The target was an OmpA family protein from Sphingomonas, possibly a single domain of it.

Target sequence: MLTSFLALLASAQAAAPPAPMMIFFDSGGREIRREWEPVLDEAAKTAAGGTRLRITGHSDRPGSAAVNRRFALGRAQVVADALVARGVPRAALTVVSEGEDNPFVPTADGVREIQNRRVDILPE

Starting nanobody, numbered sequentially rather than by an antibody scheme: EVQLQASGGGLVQAGGSLRLSCAASGSIDKIIFMAWYRQSPGKERELVAKSYFGKTDYADSVKGRFTISNDAAKNTVDLQMNSLKPEDTAVYYCNAIARVTISGRLFTAIVWGQGTQVTVSS

A model of the two together, with the target as the first chain:
């Protein structure tokens, strides 16, 4: 059973890779709403298989870029803490921030956008 | 795969009404966020109305005139647009953030519908 599934993934190159697991946040918020807990559970299952996870924080554009980079890092840290609470070793997690860079929905400066207030969780 | 189909646009006189509908299809675990955006030529896409965890919110320019509503049984979100003005003329796009299951695994999808033209004549 072990190597057969890896061969299936390689032979299914026409299938798109899975999209990153994502968690979205209220304006100015770092709290994880309960509706995102299944995403955290799925990420923890991935890490339990020995996969490392990259946790990237993002913000929308109200506030300065420097403040937003720090705030987005805080969001990523809250998500990392939630994964550690689910049994994921801290050493399996890389926590970074992109602030308001690389938005899903480009906006003018100062514009609120929920799709940019997110944390991406991606296997490495 | 999740897809969104927007409909209900058209030409209407100022002061008139239109109802836009957005139907979601595909393997959806839960729709978390649904919204209508609009874009006029030469301008950036702007949020018009959203529904997020059962709460609704509107752009200031449409408050009191537009109402977003959803029908979970039909997987639709509608935008009722009343007292339309020429400045409401735009292509309207629906958008969703959904949890989806692909091959037994849970993912997040951001999906956009194709636009539907709304034209308000004076």

All structures and all changes in binding described here were computed, and none was checked by experiment.

## Trial 1: Phe53Asp/Leu106Lys

In the starting design, the first parent, CDR2 residue Phe53 lay against target Arg33 and Glu35, while CDR3 residue Leu106 covered target Pro38, Val39 and Glu42. The variant greatly underperformed in silico. No reliable complex emerged, perhaps because charges had replaced two hydrophobic contacts.

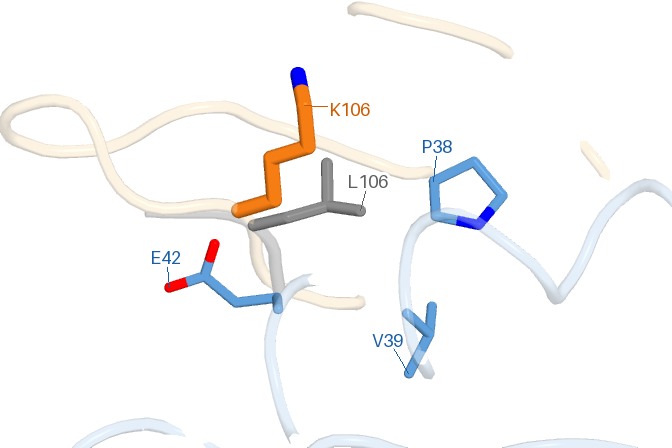
Leu106Lys near target Pro38, Val39 and Glu42, with the old side chain gray, the new one orange and target residues blue. Dashes in these pictures mark polar contacts in a single prediction; the description keeps to bonds found in a majority of the models.

## Trial 2: Arg99Leu

Arg99 in CDR3 hydrogen-bonded to the backbone of target Glu35 and rested on Val39. Its replacement outperformed the parent in silico and was carried forward. Leu99 only grazed target Glu35, Trp36 and Val39, and binder Tyr52 lost its hydrogen bond to target Asp26. The contacts did not explain the gain, though leucine may be cheaper than arginine to desolvate beside this partly nonpolar helix.

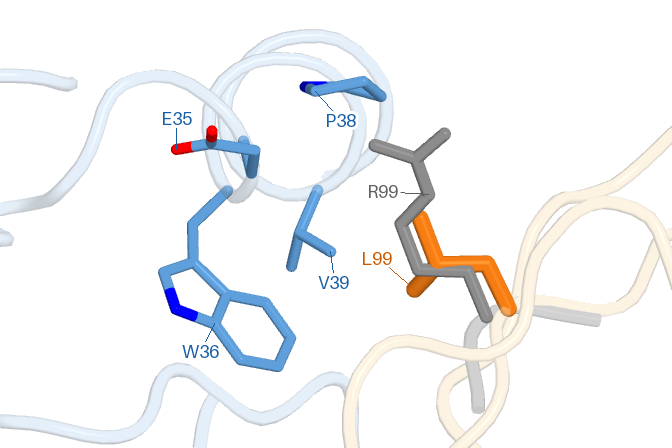
Arg99Leu beside target Glu35, Trp36, Pro38 and Val39.

## Trial 3: Thr108Tyr/Ile110Phe

In CDR3, Thr108 touched target Met22 and hydrogen-bonded to its backbone, and Ile110 nestled against target Met22, Phe24 and Phe104. In silico, the pair underperformed by a wide margin. The binder could not be placed with confidence, suggesting too little room for both rings.

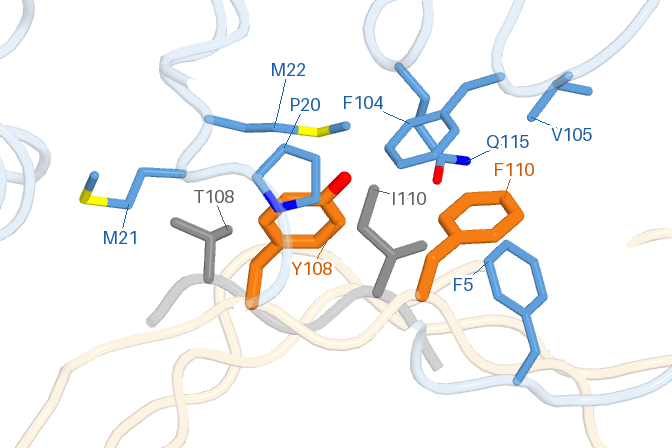
Thr108Tyr/Ile110Phe near target Met21, Met22, Phe104 and Gln115.

## Trial 4: Phe53Leu/Ile97Glu

Phe53 now contacted target Arg33, Glu35 and Trp36, while Ile97 in CDR3 met target Phe24 and Gln115. This variant also fell far below the parent in silico. It gave no dependable binding mode. Burying a carboxylate beside Phe24 could be costly, but so could removing the binder's ring.

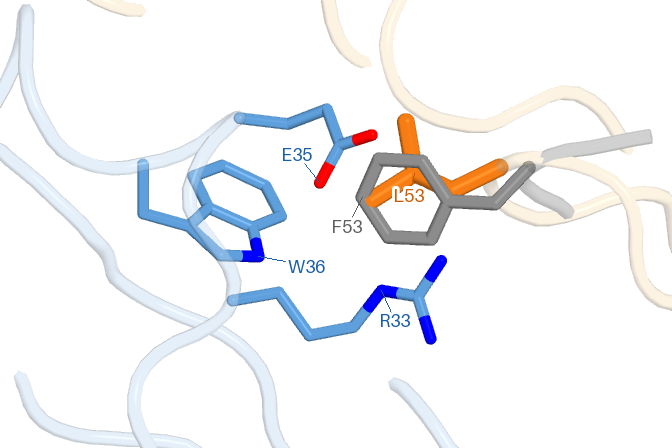
Phe53Leu beside target Arg33, Glu35 and Trp36.

## Trial 5: Lys50Tyr/Thr108Lys

Lys50 in CDR2 sat near the like-charged target Arg117, and Thr108 bonded to the backbone of target Met22. The combination severely underperformed in silico. Its position on the target was uncertain. Any relief of repulsion may have been outweighed by a long, charged lysine replacing the compact threonine.

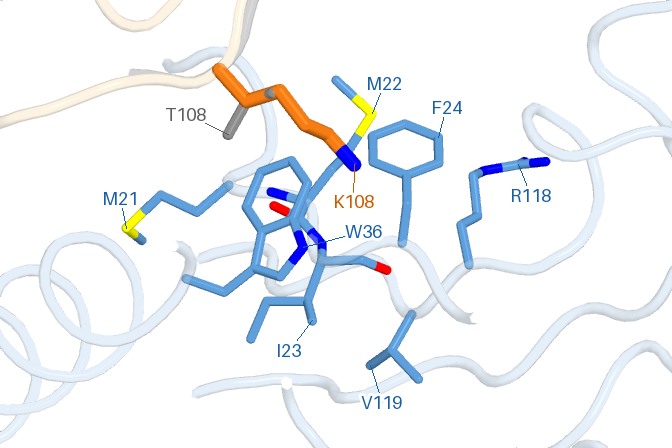
Thr108Lys overlaid on the parent's pose, near target Met22, Phe24 and Trp36.

## Trial 6: Lys30Arg/Phe53Glu

Lys30 in CDR1 brushed target Glu35, which Phe53 touched along with Arg33 and Trp36. The parent outperformed this variant in silico. Arg30 remained marginal, while Glu53 kept only the Glu35 contact, bringing two negative charges together. Repulsion and lost ring packing were plausible causes.

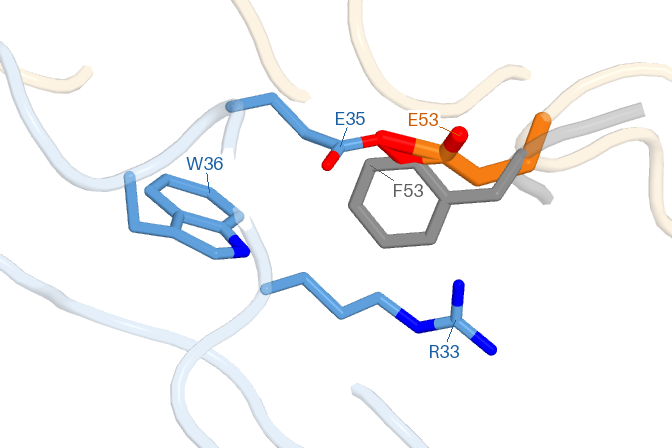
Phe53Glu near target Arg33, Glu35 and Trp36.

## Trial 7: Phe33Tyr/Phe53Tyr

Phe33 in CDR1 leaned on target Ile114, and Phe53 on target Arg33, Glu35 and Trp36. With both hydroxyls added, the design outperformed in silico and became the parent. Tyr33 retained Ile114, while Tyr53 stayed against Arg33 and Glu35 and hydrogen-bonded to Trp36. Binder Leu99 and Thr108 also packed against Trp36, although binder Arg105 lost a hydrogen bond to target Thr46. Adding a polar bond while keeping the rings probably helped, but neither substitution was tested alone.

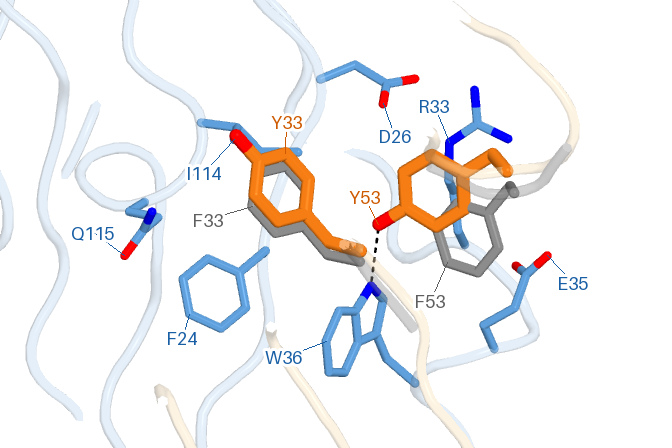
Phe33Tyr/Phe53Tyr with target Arg33, Glu35, Trp36 and Ile114.

## Trial 8: Thr108Leu

Thr108 touched target Met22 and Trp36 and bonded to the Met22 backbone. This single substitution underperformed heavily in silico. Leucine reached both residues but lacked the hydrogen bond, and binder Leu99, Leu106 and Phe107 each lost a contact. Threonine's small size and hydroxyl apparently anchored CDR3 to the target strand, consistent with the tyrosine and lysine variants.

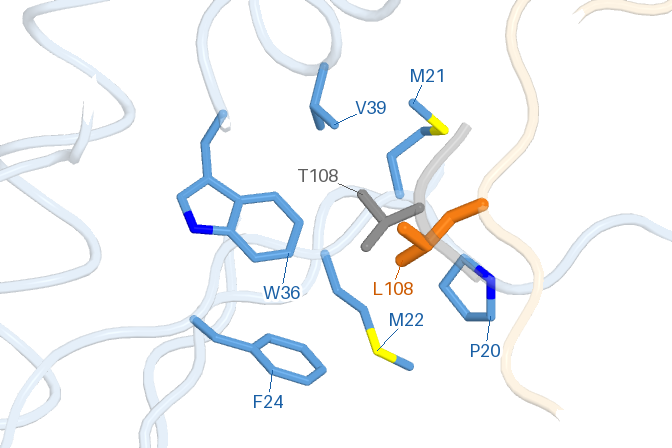
Thr108Leu against target Met22 and Trp36.

## Trial 9: Lys30Arg/Tyr52Ile

Both original residues were peripheral, Lys30 skimming target Glu35 and CDR2 residue Tyr52 skimming target Ile114. The variant outperformed in silico, and both substitutions were kept. Arg30 settled against Glu35, a complementary charge, while Ile52 remained marginal. Binder Ile97 gained target Trp36 as Thr108 lost it, and framework Glu44 met target Thr107 and hydrogen-bonded to the Ala108 backbone. Better overall seating may explain the gain, which could not be assigned to either substitution.

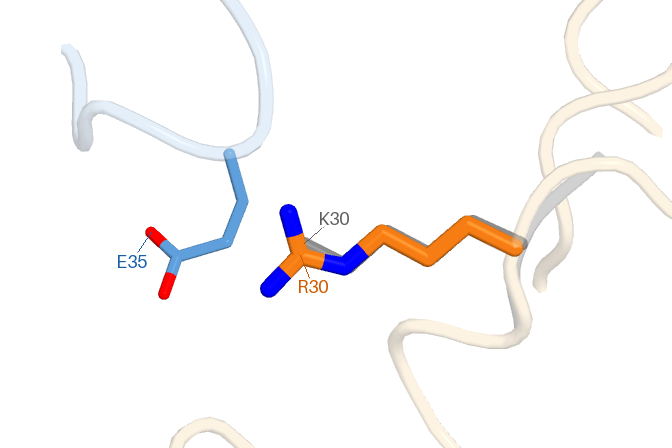
Lys30Arg beside target Glu35.

## Trial 10: Asn95His

Asn95, at the base of CDR3, hydrogen-bonded to target Gln115. Histidine underperformed asparagine in silico. It preserved that bond and added packing, but the binder shifted and framework Tyr37 lost its hydrogen bonds to target Glu113 and Gln115. The larger ring seemed to disrupt a neighboring polar network.

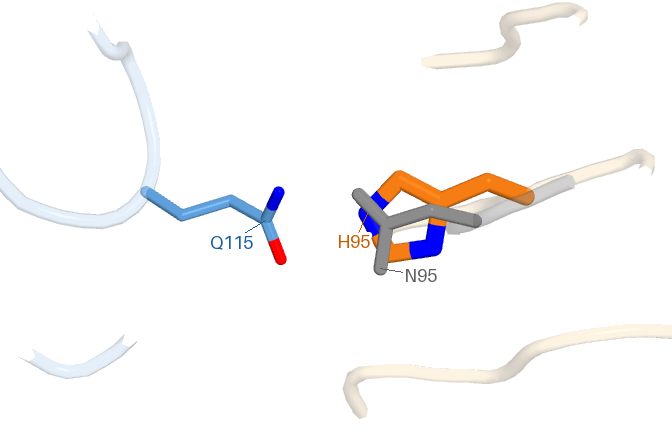
Asn95His next to target Gln115.

## Trial 11: Ile32Leu/Leu106Tyr

Ile32 in CDR1 contacted target Glu35 and Trp36. Leu106 spanned target Pro38, Val39 and Glu42, its backbone hydrogen-bonding to Glu42. In silico, the variant underperformed. Leu32 kept both partners, whereas Tyr106 retained the backbone bond but packed only against Pro38. The binder moved and its Glu44 contacts disappeared, possibly because a flat ring fitted the helix less well than leucine.

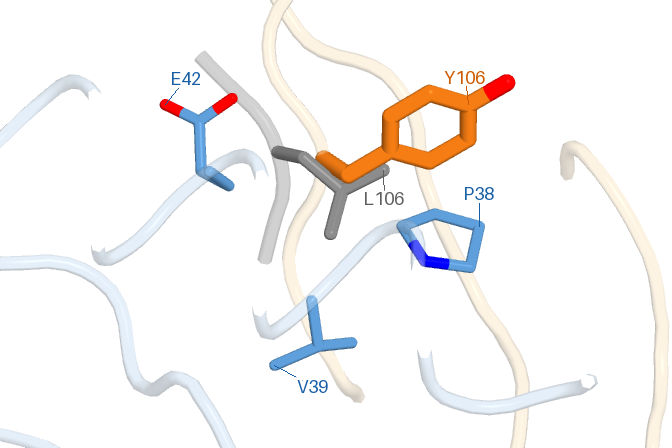
Leu106Tyr near target Pro38, Val39 and Glu42.

## Trial 12: Tyr53Trp/Leu106Trp

Tyr53 lay against target Arg33 and Glu35 and bonded to Trp36, while Leu106 covered target Pro38, Val39 and Glu42. The parent far outperformed the double tryptophan variant in silico. Trp53 contacted target Asp26 and Arg33 instead, forfeiting the hydrogen bond, and the packing of Trp106 shrank to Pro38. Either indole may have been too bulky.

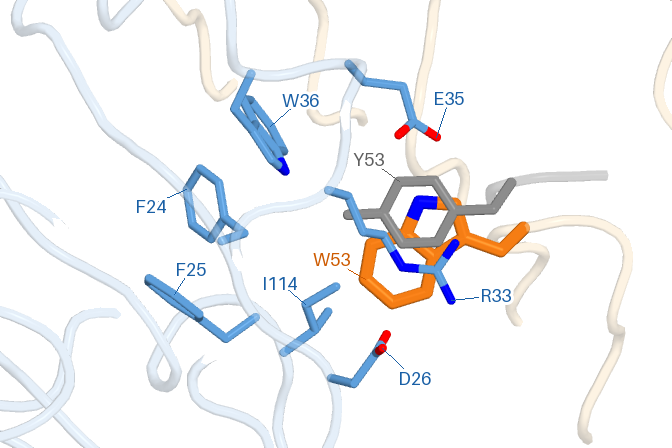
Tyr53Trp among target Asp26, Arg33, Glu35 and Trp36.

## Trial 13: Tyr53Glu/Phe107Val

Tyr53 held target Arg33, Glu35 and Trp36, and Phe107 in CDR3 touched target Ala19. These substitutions underperformed sharply in silico. Val107 still reached Ala19, but Glu53 again faced the like-charged Glu35, and binder Leu106 lost its Val39 contact and Glu42 bond on the target. The echo of trial 6 suggested that an acid was unsuitable at position 53.

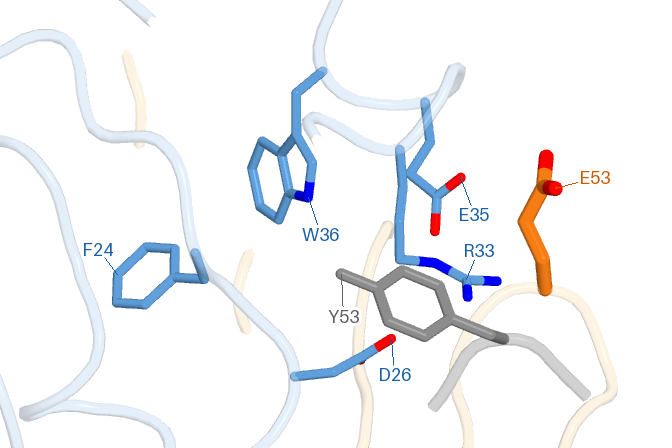
Tyr53Glu near target Arg33, Glu35 and Trp36.

## Trial 14: Arg105Phe

Arg105 in CDR3, initially salt-bridged to target Glu42, by now scarcely reached it. The variant roughly matched the parent in silico and was not adopted. Phenylalanine was equally detached, so this position apparently contributed little.

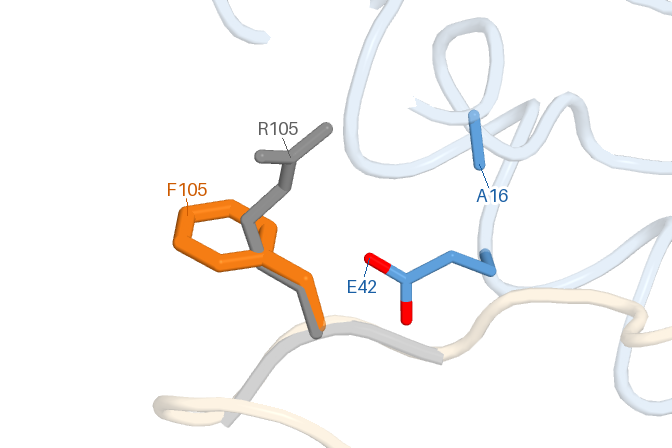
Arg105Phe near target Ala16 and Glu42.

## Trial 15: Ile110Phe

Ile110 occupied the hydrophobic patch of target Met22, Phe24 and Phe104. Phenylalanine alone underperformed greatly in silico. It kept Phe104 and touched target Gln115 but left Met22 and Phe24, while binder Tyr37 and Glu44 lost contacts. The patch seemed to need isoleucine's branched shape as well as its hydrophobicity.

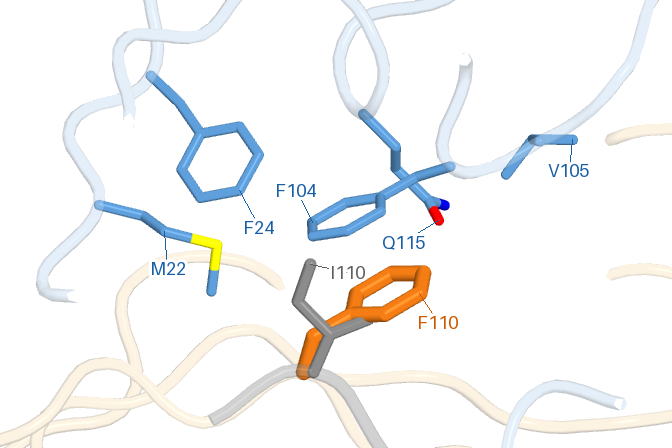
Ile110Phe among target Met22, Phe24, Phe104 and Gln115.

## Trial 16: Arg30Asp/Ile110Phe

Arg30 rested on target Glu35, and Ile110 on target Met22, Phe24 and Phe104. Underperformance in silico was again large. Asp30 made no stable contact, and Phe110 repeated its displacement toward Gln115. Because Ile110Phe alone had caused a large drop, the aspartate's share was unclear.

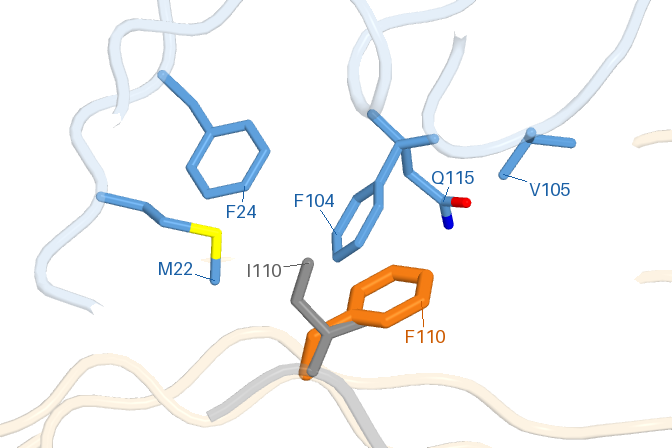
Ile110Phe, from the double variant, near target Met22, Phe24, Phe104 and Gln115.

## Trial 17: Asn95Leu/Leu106Lys

Asn95 bonded to target Gln115, and Leu106 lay across target Pro38, Val39 and Glu42. The pair substantially underperformed the parent in silico. No trustworthy complex was obtained. Leucine's side chain cannot hydrogen-bond, and lysine may suit Pro38 and Val39 poorly despite the nearby Glu42.

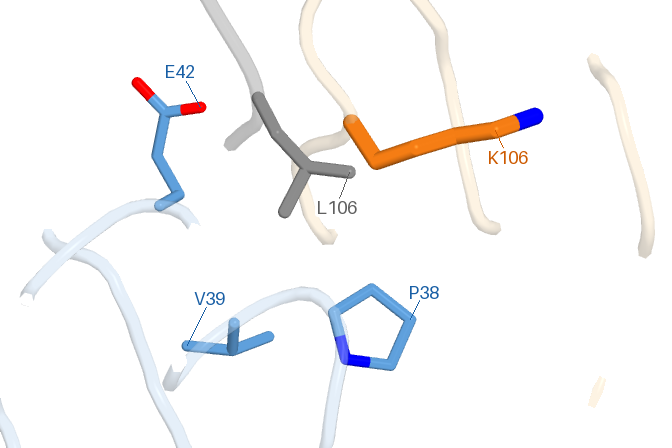
Leu106Lys overlaid on the parent's pose, beside target Pro38, Val39 and Glu42.

## The resulting design and the target's preferences

The best design came from trial 9 and carried Lys30Arg/Phe33Tyr/Tyr52Ile/Phe53Tyr/Arg99Leu. It far outperformed the starting nanobody in silico, with a confidently predicted interface.

Final sequence: EVQLQASGGGLVQAGGSLRLSCAASGSIDRIIYMAWYRQSPGKERELVAKSIYGKTDYADSVKGRFTISNDAAKNTVDLQMNSLKPEDTAVYYCNAIALVTISGRLFTAIVWGQGTQVTVSS

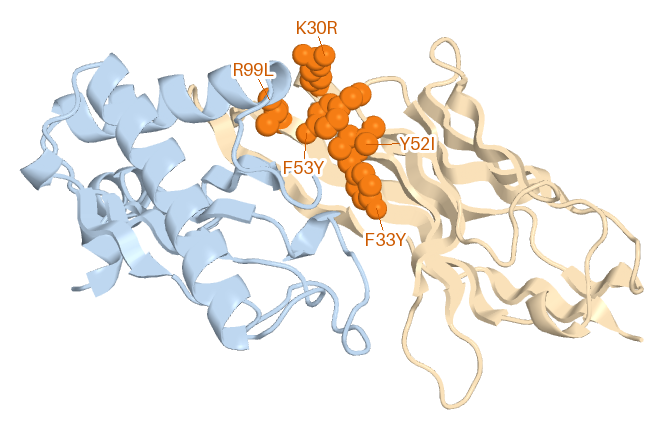
The final complex, with the target pale blue, the binder pale orange and side chains that differ from the start as orange spheres.

The predictions favored compact CDR3 side chains: Thr108 bonding to the backbone of target Met22, Ile110 fitting target Met22, Phe24 and Phe104, and Ile97 against target Phe24 and Trp36. Along the helix from target Glu35 to Glu42, they favored leucine at binder position 99 and, on evidence from paired substitutions, leucine at 106, tyrosine at 53 and arginine at 30. Near target Glu113 and Gln115, they favored a small polar Asn95 that left the hydrogen bonds of binder Tyr37 intact.

The computed results argued against larger side chains at binder positions 95, 106, 108 and 110, acids facing target Glu35, and new charges on hydrophobic contacts. Position 105 appeared tolerant, but elsewhere fit and preserved hydrogen bonds seemed to matter more than added bulk.